The target was a CS domain-containing protein from the Stramenopiles, and its sequence here may represent just one domain. The site comprised a short helix, neighbouring strands and the loops adjoining them.

Target sequence: MVATPRFHVTQDAAWVFVHVHVPFVRVSDMEFYVDNVDFTFFCKPYLLKLHFPHEVVDDELAKAVYDPNKENGTIVVHLPKKEPGQEFPDLDIPTSNGVSE

The binder was a 123-residue nanobody, starting from this sequence: QVQLVESGGGLVQAGGSLRLSCAASGATDSLYSVTWFRQAPGKEREFVAAVKWSNGRTTYLPSVKGRFTISRDNAKNTVYLQMSSLKPEDTAVYYCGGVDIIEIRLRRSASYWGQGTQVTVSS

In silico complex, binder last:
């Protein structure tokens, strides 16, 4: 059984930031997957799948940073935009809530 | 801070085997994963295999899957790369990289790097 974590997405000209609120999990158990427009976060029991309107790049710059002091634990995933300057609309809608898997 | 030291490289005939070691020391509890990379002359560094520190989950470059095995010895804080059925195209400097739990580098990058160990496969 999986649950969708609380999350929100922000951006600037060059980056997409996925803020995932995951209290009481171990950071070492987190899994991240990025494939063009698809992003997946998994850390049992949490599963978050997002489908971006534009491509992100997963290479040496993509990272996830844990903040234990924000909402009892927040992981912030930094994803470079393939084309800096593109706006990513509707970033607060998860795939399971807004788009069929 | 984590220090990584590779060993076990050398010269080997095609079809032979080698076992590389990556000894981790320092704040090893902060590791998310350990990854072997390689870089041949004139080529970019490429991912070979990774092992997740917490649960031992492994991933492999498709061209080495079935020939190479990555593993971790928890008691020794050491990661191994067992290489079998070696080919001349496996010739490269092999690097051990570690990803820190504080800033998890996604895909094919590392927070800490060893100095590398040369593997040469003669035909």
């Amino acid at each position: 059984m999986v649950a969708t974590p609380r999350f929100h997405v922000t951006q600037d000209a060059a980056w997409v930031f996925v803020h995932v609120h995951v209290p009481f999990v171990r950071v070492s158990d987190m899994e991240f997957y990025v494939d063009n427009v698809d992003f997946t976060f998994f850390c049992k029991p949490y599963l978050l799948k997002l489908h971006f309107p534009h491509e992100v790049v997963d290479d040496e710059l993509a990272k996830a940073v844990y903040d234990p002091n924000k909402e009892n634990g927040t992981i912030v995933v930094h994803l470079p935009k393939k084309e800096p300057g593109q706006e990513f609309p509707d970033l607060d809608i998860p795939t399971s809530n807004g788009v069929s898997e | 801070q984590v220090q990584l030291v590779e060993s076990g490289g050398g010269l080997v005939q095609a079809g032979g085997s080698l076992r590389l070691s990556c000894a981790a020391s320092g704040a090893t509890d902060s590791l998310y994963s350990v990854t072997w990379f390689r870089q041949a002359p004139g080529k970019e560094r490429e991912f070979v295999a990774a092992v997740k520190w917490s649960n031992g989950r492994t991933t492999y470059l498709p061209s080495v899957k079935g020939r190479f095995t990555i593993s971790r010895d928890n008691a020794k804080n050491t990661v191994y790369l067992q290489m079998s059925s070696l080919k001349p195209e496996d010739t490269a400097v092999y690097y051990c990289g570690g990803v820190d739990i504080i800033e998890i580098r996604l895909r094919r990058s590392a927070s800490y790097w060893g100095q590398g160990t040369q593997v040469t496969v003669s035909s």

Residues are numbered sequentially along each chain, not by an antibody scheme. At the outset, the nanobody's CDR1 and CDR2 loops met target residues Ser28 to Glu31, while CDR3 reached Val27, Ser28, Phe32 and the stretch from Asp58 to Ala64. All structures and effects on binding came from computation rather than experiment. Each mutation was made in the nanobody, and each mutant was compared with its parent, the best design up to that point.

The CDR3 mutations R105M and L106E gave a much lower predicted affinity, with no reliable binding pose. Arg105 had only grazed the target, but Leu106 had packed against target Phe32, Ala62 and Lys63 and formed a backbone hydrogen bond with Ala62. Placing a carboxylate on this largely nonpolar patch was the likelier problem, although the two mutations were not separated.

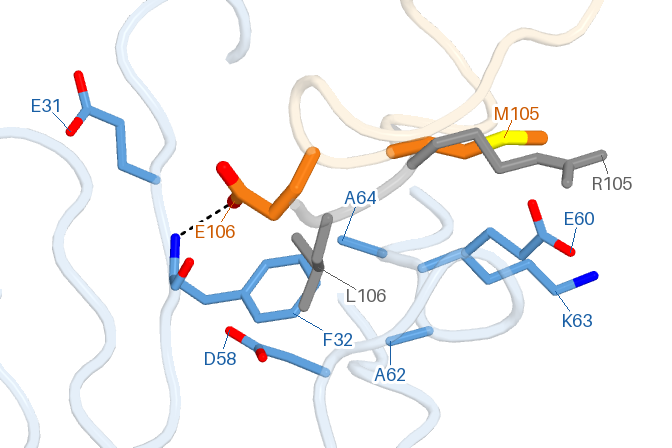
R105M and L106E near target Phe32, Ala62 and Lys63, with old side chains in gray, new ones in orange and target residues in blue. Each close-up shows one of several predicted models, with close polar atoms joined by dashes; only those that persist from model to model count as bonds in the text.

I104L with S109N, also in CDR3, was predicted to destabilize the complex severely, and no dependable pose emerged. Ile104 had rested on target Phe32, its backbone hydrogen-bonded to that of Ala64, while Ser109 had lain against target Glu60. Leucine is as hydrophobic as isoleucine but branches differently, so shape may have mattered, as may the larger side chain at 109.

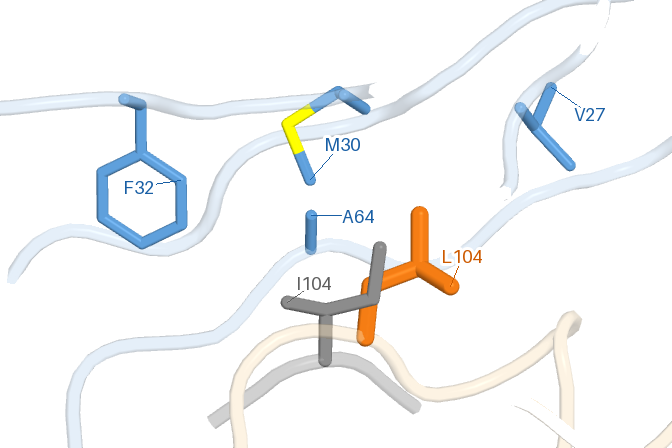
I104L beside target Val27, Phe32 and Ala64.

With K52R in CDR2 and I102F in CDR3, predicted affinity was higher. Arg52 kept the lysine's salt bridge to target Glu31 and its hydrogen bonds to the backbone of Ser28 and Met30. Whereas Ile102 had scarcely reached the target, Phe102 packed on Tyr66 and Pro68 and made a backbone hydrogen bond with Tyr66. The nanobody's Ser54 also gained a hydrogen bond to target Asp29. Aromatic rings pack well against tyrosine and proline, which offered a plausible explanation, though neither mutation was tested alone. This mutant became the parent.

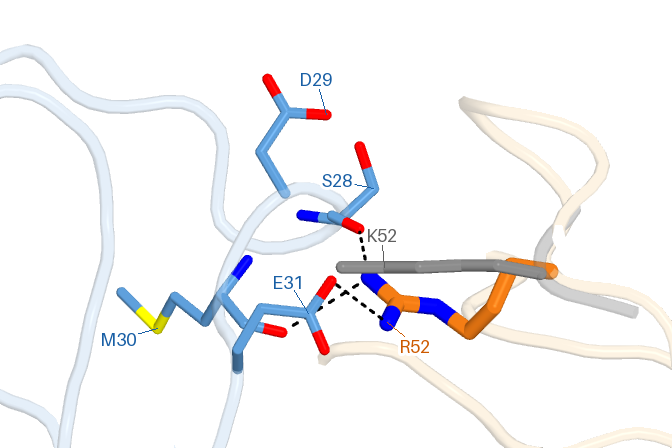
K52R beside target Ser28, Met30 and Glu31.

Combining F102G and E103I lowered predicted affinity sharply and left the pose uncertain. Glycine removed the ring that lay on target Tyr66 and Pro68, and probably made the loop more flexible. Isoleucine could not replace the salt bridge from Glu103 to target Lys63.

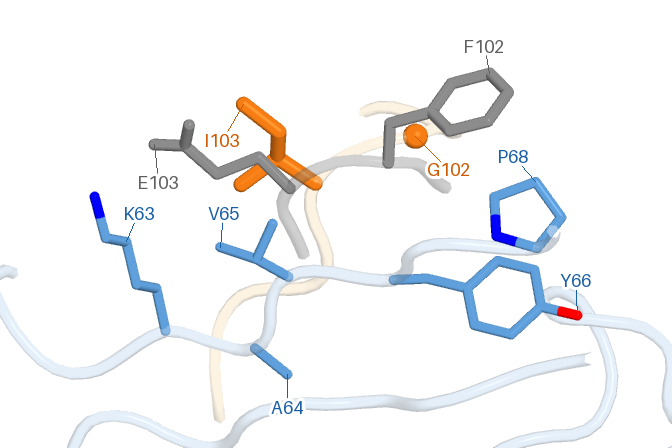
F102G and E103I along target Lys63 to Pro68.

E103N alone was predicted to destabilize the complex. Glu103 had both packed against target Lys63 and paired with its charge, whereas the shorter, neutral asparagine only brushed Lys63, Ala64 and Val65. In this parent, the salt bridge appeared to be useful.

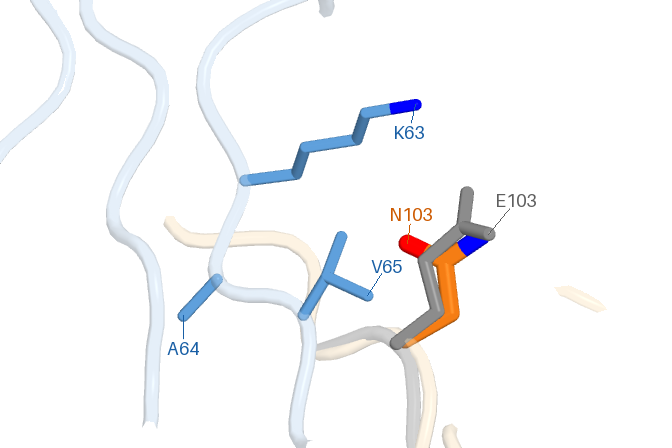
E103N beside target Lys63, Ala64 and Val65.

For the CDR3 mutation I101L, predicted affinity was lower. Leucine packed on target Val27 and Ser28 just as isoleucine had, but the nanobody's Ser54 lost its packing on Ser28 and its hydrogen bond to Asp29. The altered branching may have shifted how the neighbouring loop sat against the helix.

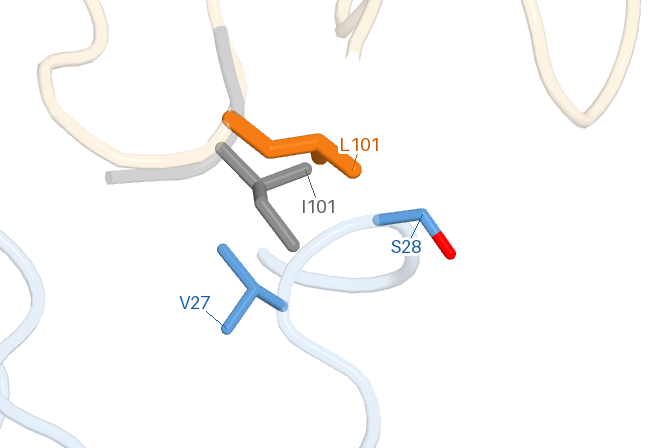
I101L against target Val27 and Ser28.

The pair S54H and F102M left predicted affinity essentially unchanged, so the parent was retained. In CDR2, His54 still packed on target Ser28 but lacked the serine's hydrogen bonds to the Ser28 backbone and Asp29. Met102 preserved the backbone bond to target Tyr66 and the packing on Pro68, though not the packing on Tyr66, and the nanobody's Ile101 lost its packing on Ser28. The contacts did not explain why these losses carried no net cost.

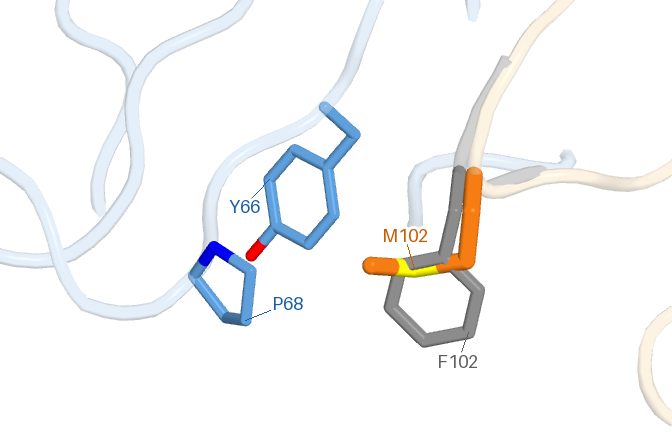
F102M beside target Tyr66 and Pro68.

R107G, in CDR3, was predicted to stabilize the complex. In the parent, Arg107 packed on target Asp58 and Asp59 but no longer made the salt bridge seen in the starting design. Glycine hardly touched these residues, and the hydrogen bond from the nanobody's Ser54 to target Asp29 disappeared. Contacts therefore could not account for the gain; perhaps glycine let the loop adopt a less strained conformation. The mutation was carried forward.

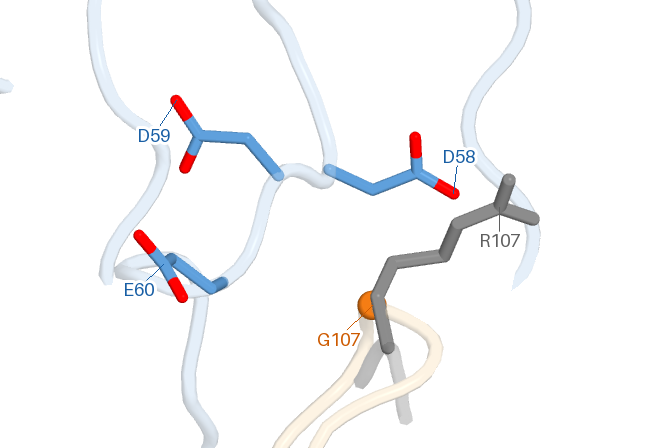
R107G near target Asp58, Asp59 and Glu60.

Together, S33A, F102G and G107R gave a far lower predicted affinity and no credible pose. The nanobody's Ser33, in CDR1, had made no persistent target contact, and G107R reversed the preceding gain. Glycine at 102 again removed the packing on target Tyr66, and its presence in two severely impaired mutants suggested that this position needed a side chain.

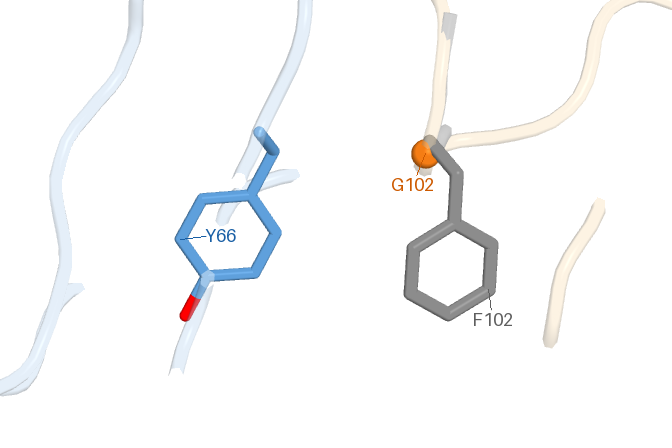
F102G beside target Tyr66.

The triple mutant F102Y, E103N and I104T was predicted to destabilize the complex greatly, and could not be placed reliably on the target. Tyrosine kept an aromatic ring at 102, but Asn103 gave up the charge that paired with target Lys63. Threonine put a smaller, polar side chain where Ile104 had covered target Phe32, which may have weakened a hydrophobic anchor.

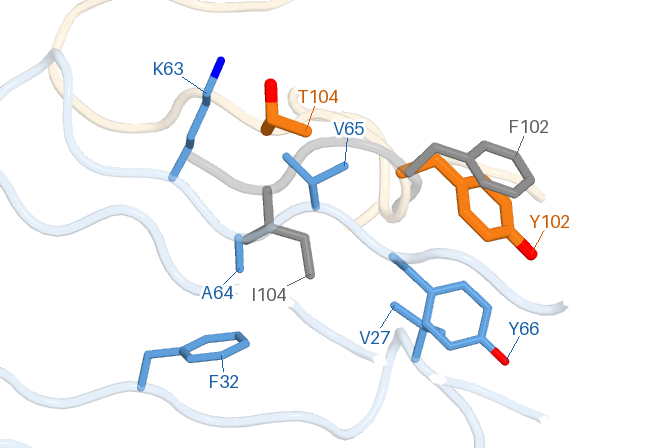
F102Y and I104T, laid onto the parent's pose, near target Phe32, Ala64 and Tyr66.

After the single CDR1 mutation Y32N, predicted affinity fell steeply and the pose became unreliable. The nanobody's Tyr32 had packed on target Ser28 and hydrogen-bonded to the backbone of Met30. Asparagine can also form hydrogen bonds, but it probably lacked both the reach and the broad packing surface of tyrosine.

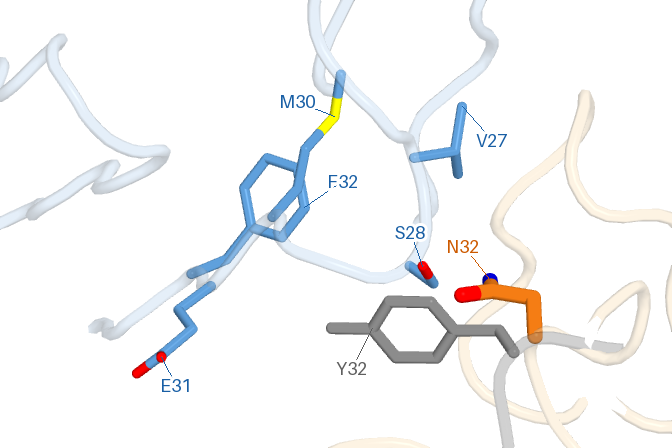
Y32N near target Ser28 and Met30.

S54Y in CDR2 and S111D in CDR3 raised predicted affinity. Tyr54 packed on target Ser28, as serine had, and position 111 made no lasting target contact before or after. The nanobody's Leu106 lost its packing on target Ala64. The larger ring might have covered the helix better, or aspartate might have influenced the loop, but the contacts did not settle the matter. Both mutations passed into the next parent.

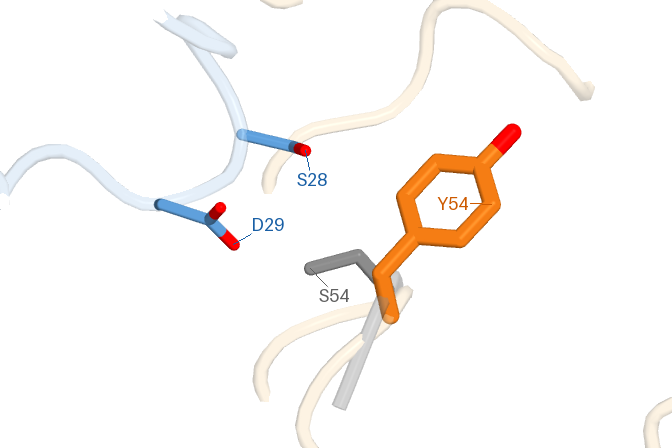
S54Y beside target Ser28 and Asp29.

Introducing F102Y, E103N and R108P was predicted to stabilize the complex. Tyr102 kept the backbone bond to target Tyr66 and packed on both Tyr66 and Pro68. Asn103 again lost the salt bridge to target Lys63, and Pro108 lightly touched target Asp58 to Glu60, where arginine had made no stable contact. Elsewhere in CDR3, Leu106 regained its packing on target Ala64, and Ser109 gained a hydrogen bond to the backbone of Glu60.

Proline may have stiffened the loop in a favourable shape, although no single mutation could be credited. Because F102Y and E103N were tolerated here, suspicion for the earlier triple mutant fell on I104T, with the caveat that the surrounding sequence also differed. This design became the parent.

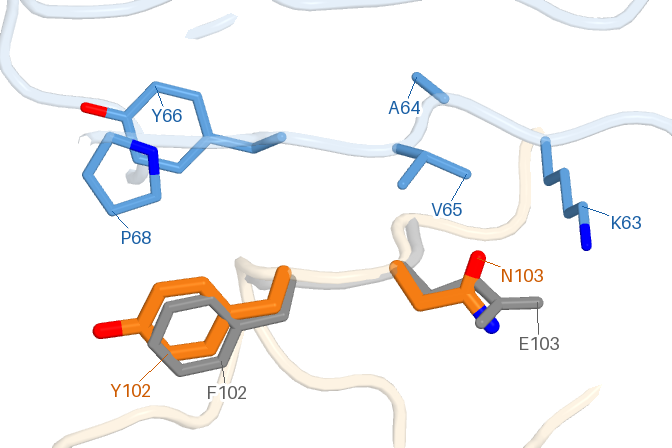
F102Y and E103N along target Lys63 to Pro68.

Predicted affinity for I104F with L106A was much lower, and no trustworthy pose was found. Ile104 and Leu106 had shared the surface of target Phe32, with Leu106 also packing on Ala62, Lys63 and Ala64. Enlarging one side chain and trimming the other probably spoiled this fit, and may have disturbed their backbone bonds to target Ala64 and Ala62.

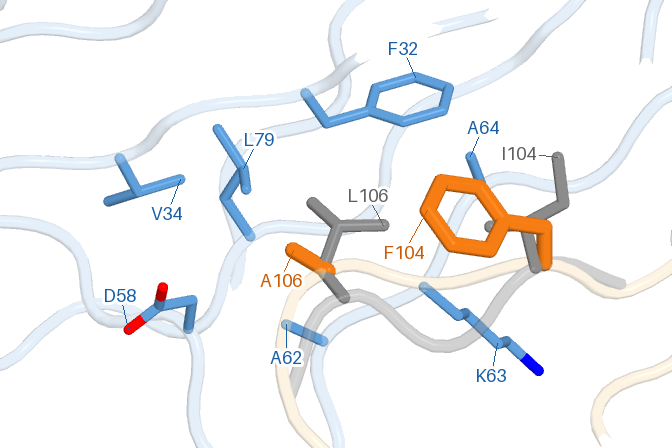
I104F and L106A, laid onto the parent's pose, near target Phe32, Ala62 and Ala64.

R52Q was predicted to destabilize the complex markedly. Glutamine made only glancing contact with target Ser28 and Met30, losing the arginine's hydrogen bonds to their backbone and its salt bridge to Glu31. Since lysine had also made these interactions, the position seemed to call for a long, positively charged side chain.

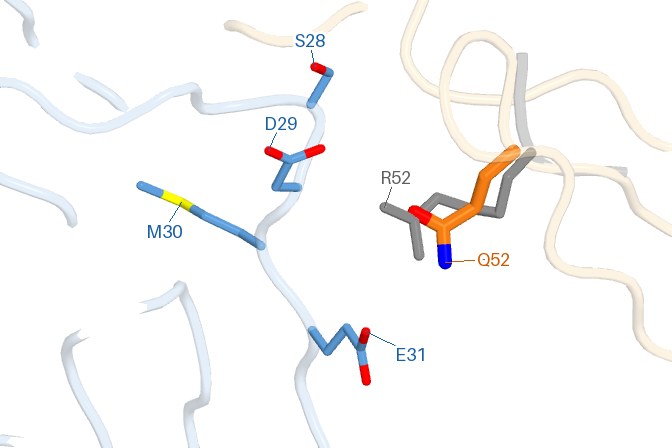
R52Q beside target Ser28, Met30 and Glu31.

R57S in CDR2, combined with P108F, brought a large drop in predicted affinity. Arg57 had supplied a second salt bridge to target Glu31, whereas serine made no consistent contact. Phe108 lost the proline's light contact with target Asp58 to Glu60, along with its constraint on the backbone. Either change could have contributed.

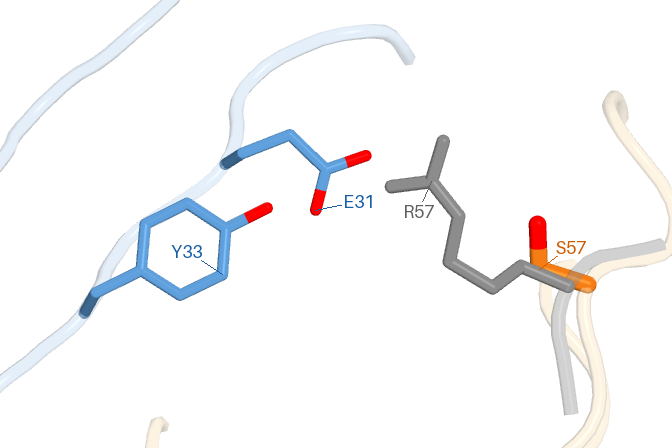
R57S near target Glu31 and Tyr33.

The mutations I104V and S109R were predicted to destabilize the complex strongly, leaving no well-defined pose. Valine offered one carbon fewer to pack on target Phe32. Arginine might seem a natural partner for target Glu60, but Ser109 had packed against that residue and bonded to its backbone, an arrangement that a long side chain may not have allowed.

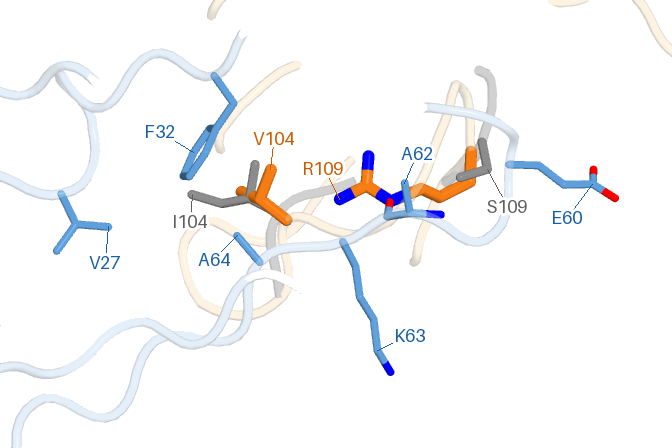
I104V and S109R, laid onto the parent's pose, near target Phe32, Glu60 and Ala64.

The best design overall carried K52R, S54Y, I102Y, E103N, R107G, R108P and S111D. Its predicted affinity was far higher than that of the starting nanobody, and its interface was modelled with confidence.

Final sequence: QVQLVESGGGLVQAGGSLRLSCAASGATDSLYSVTWFRQAPGKEREFVAAVRWYNGRTTYLPSVKGRFTISRDNAKNTVYLQMSSLKPEDTAVYYCGGVDIYNIRLGPSADYWGQGTQVTVSS

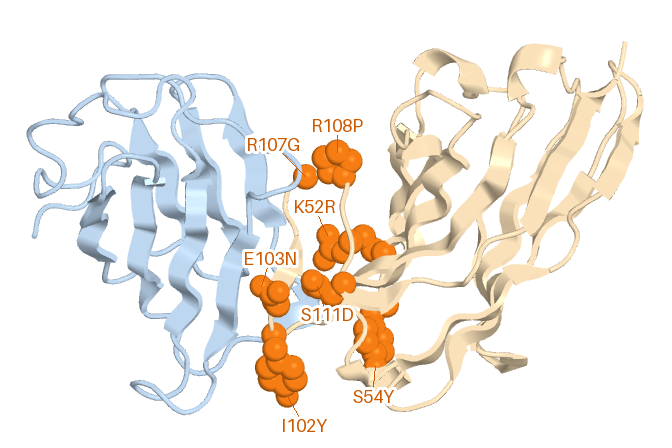
The final complex, with the target in pale blue, the nanobody in pale orange and side chains that differ from the start as orange spheres.

The predictions favoured a binder that held two parts of this target. Around target Val27 to Glu31, they favoured tyrosine at nanobody position 32, a long cationic side chain at 52 and isoleucine rather than leucine at 101. Arg57 added a second charge partner for target Glu31, and Tyr54 lay on target Ser28. Along target Glu60 to Pro68, they favoured a CDR3 that paired backbone to backbone through positions 102, 104 and 106. This segment did best with a bulky side chain at 102, aromatic in the best designs, and with Ile104 and Leu106 covering target Phe32. Glycine at 107, proline at 108 and a small serine at 109 suited the stretch beside the target's acidic loop.

The clearest changes to avoid were asparagine at nanobody position 32 and loss of the charge at 52. Every mutant with glycine at 102 or a replacement at 104, 106 or 109 also had a much lower predicted affinity, though each carried other mutations too. Charge pairing was not equally valuable everywhere: the predictions favoured it at target Glu31, but the best design managed without salt bridges to target Lys63 and Asp58.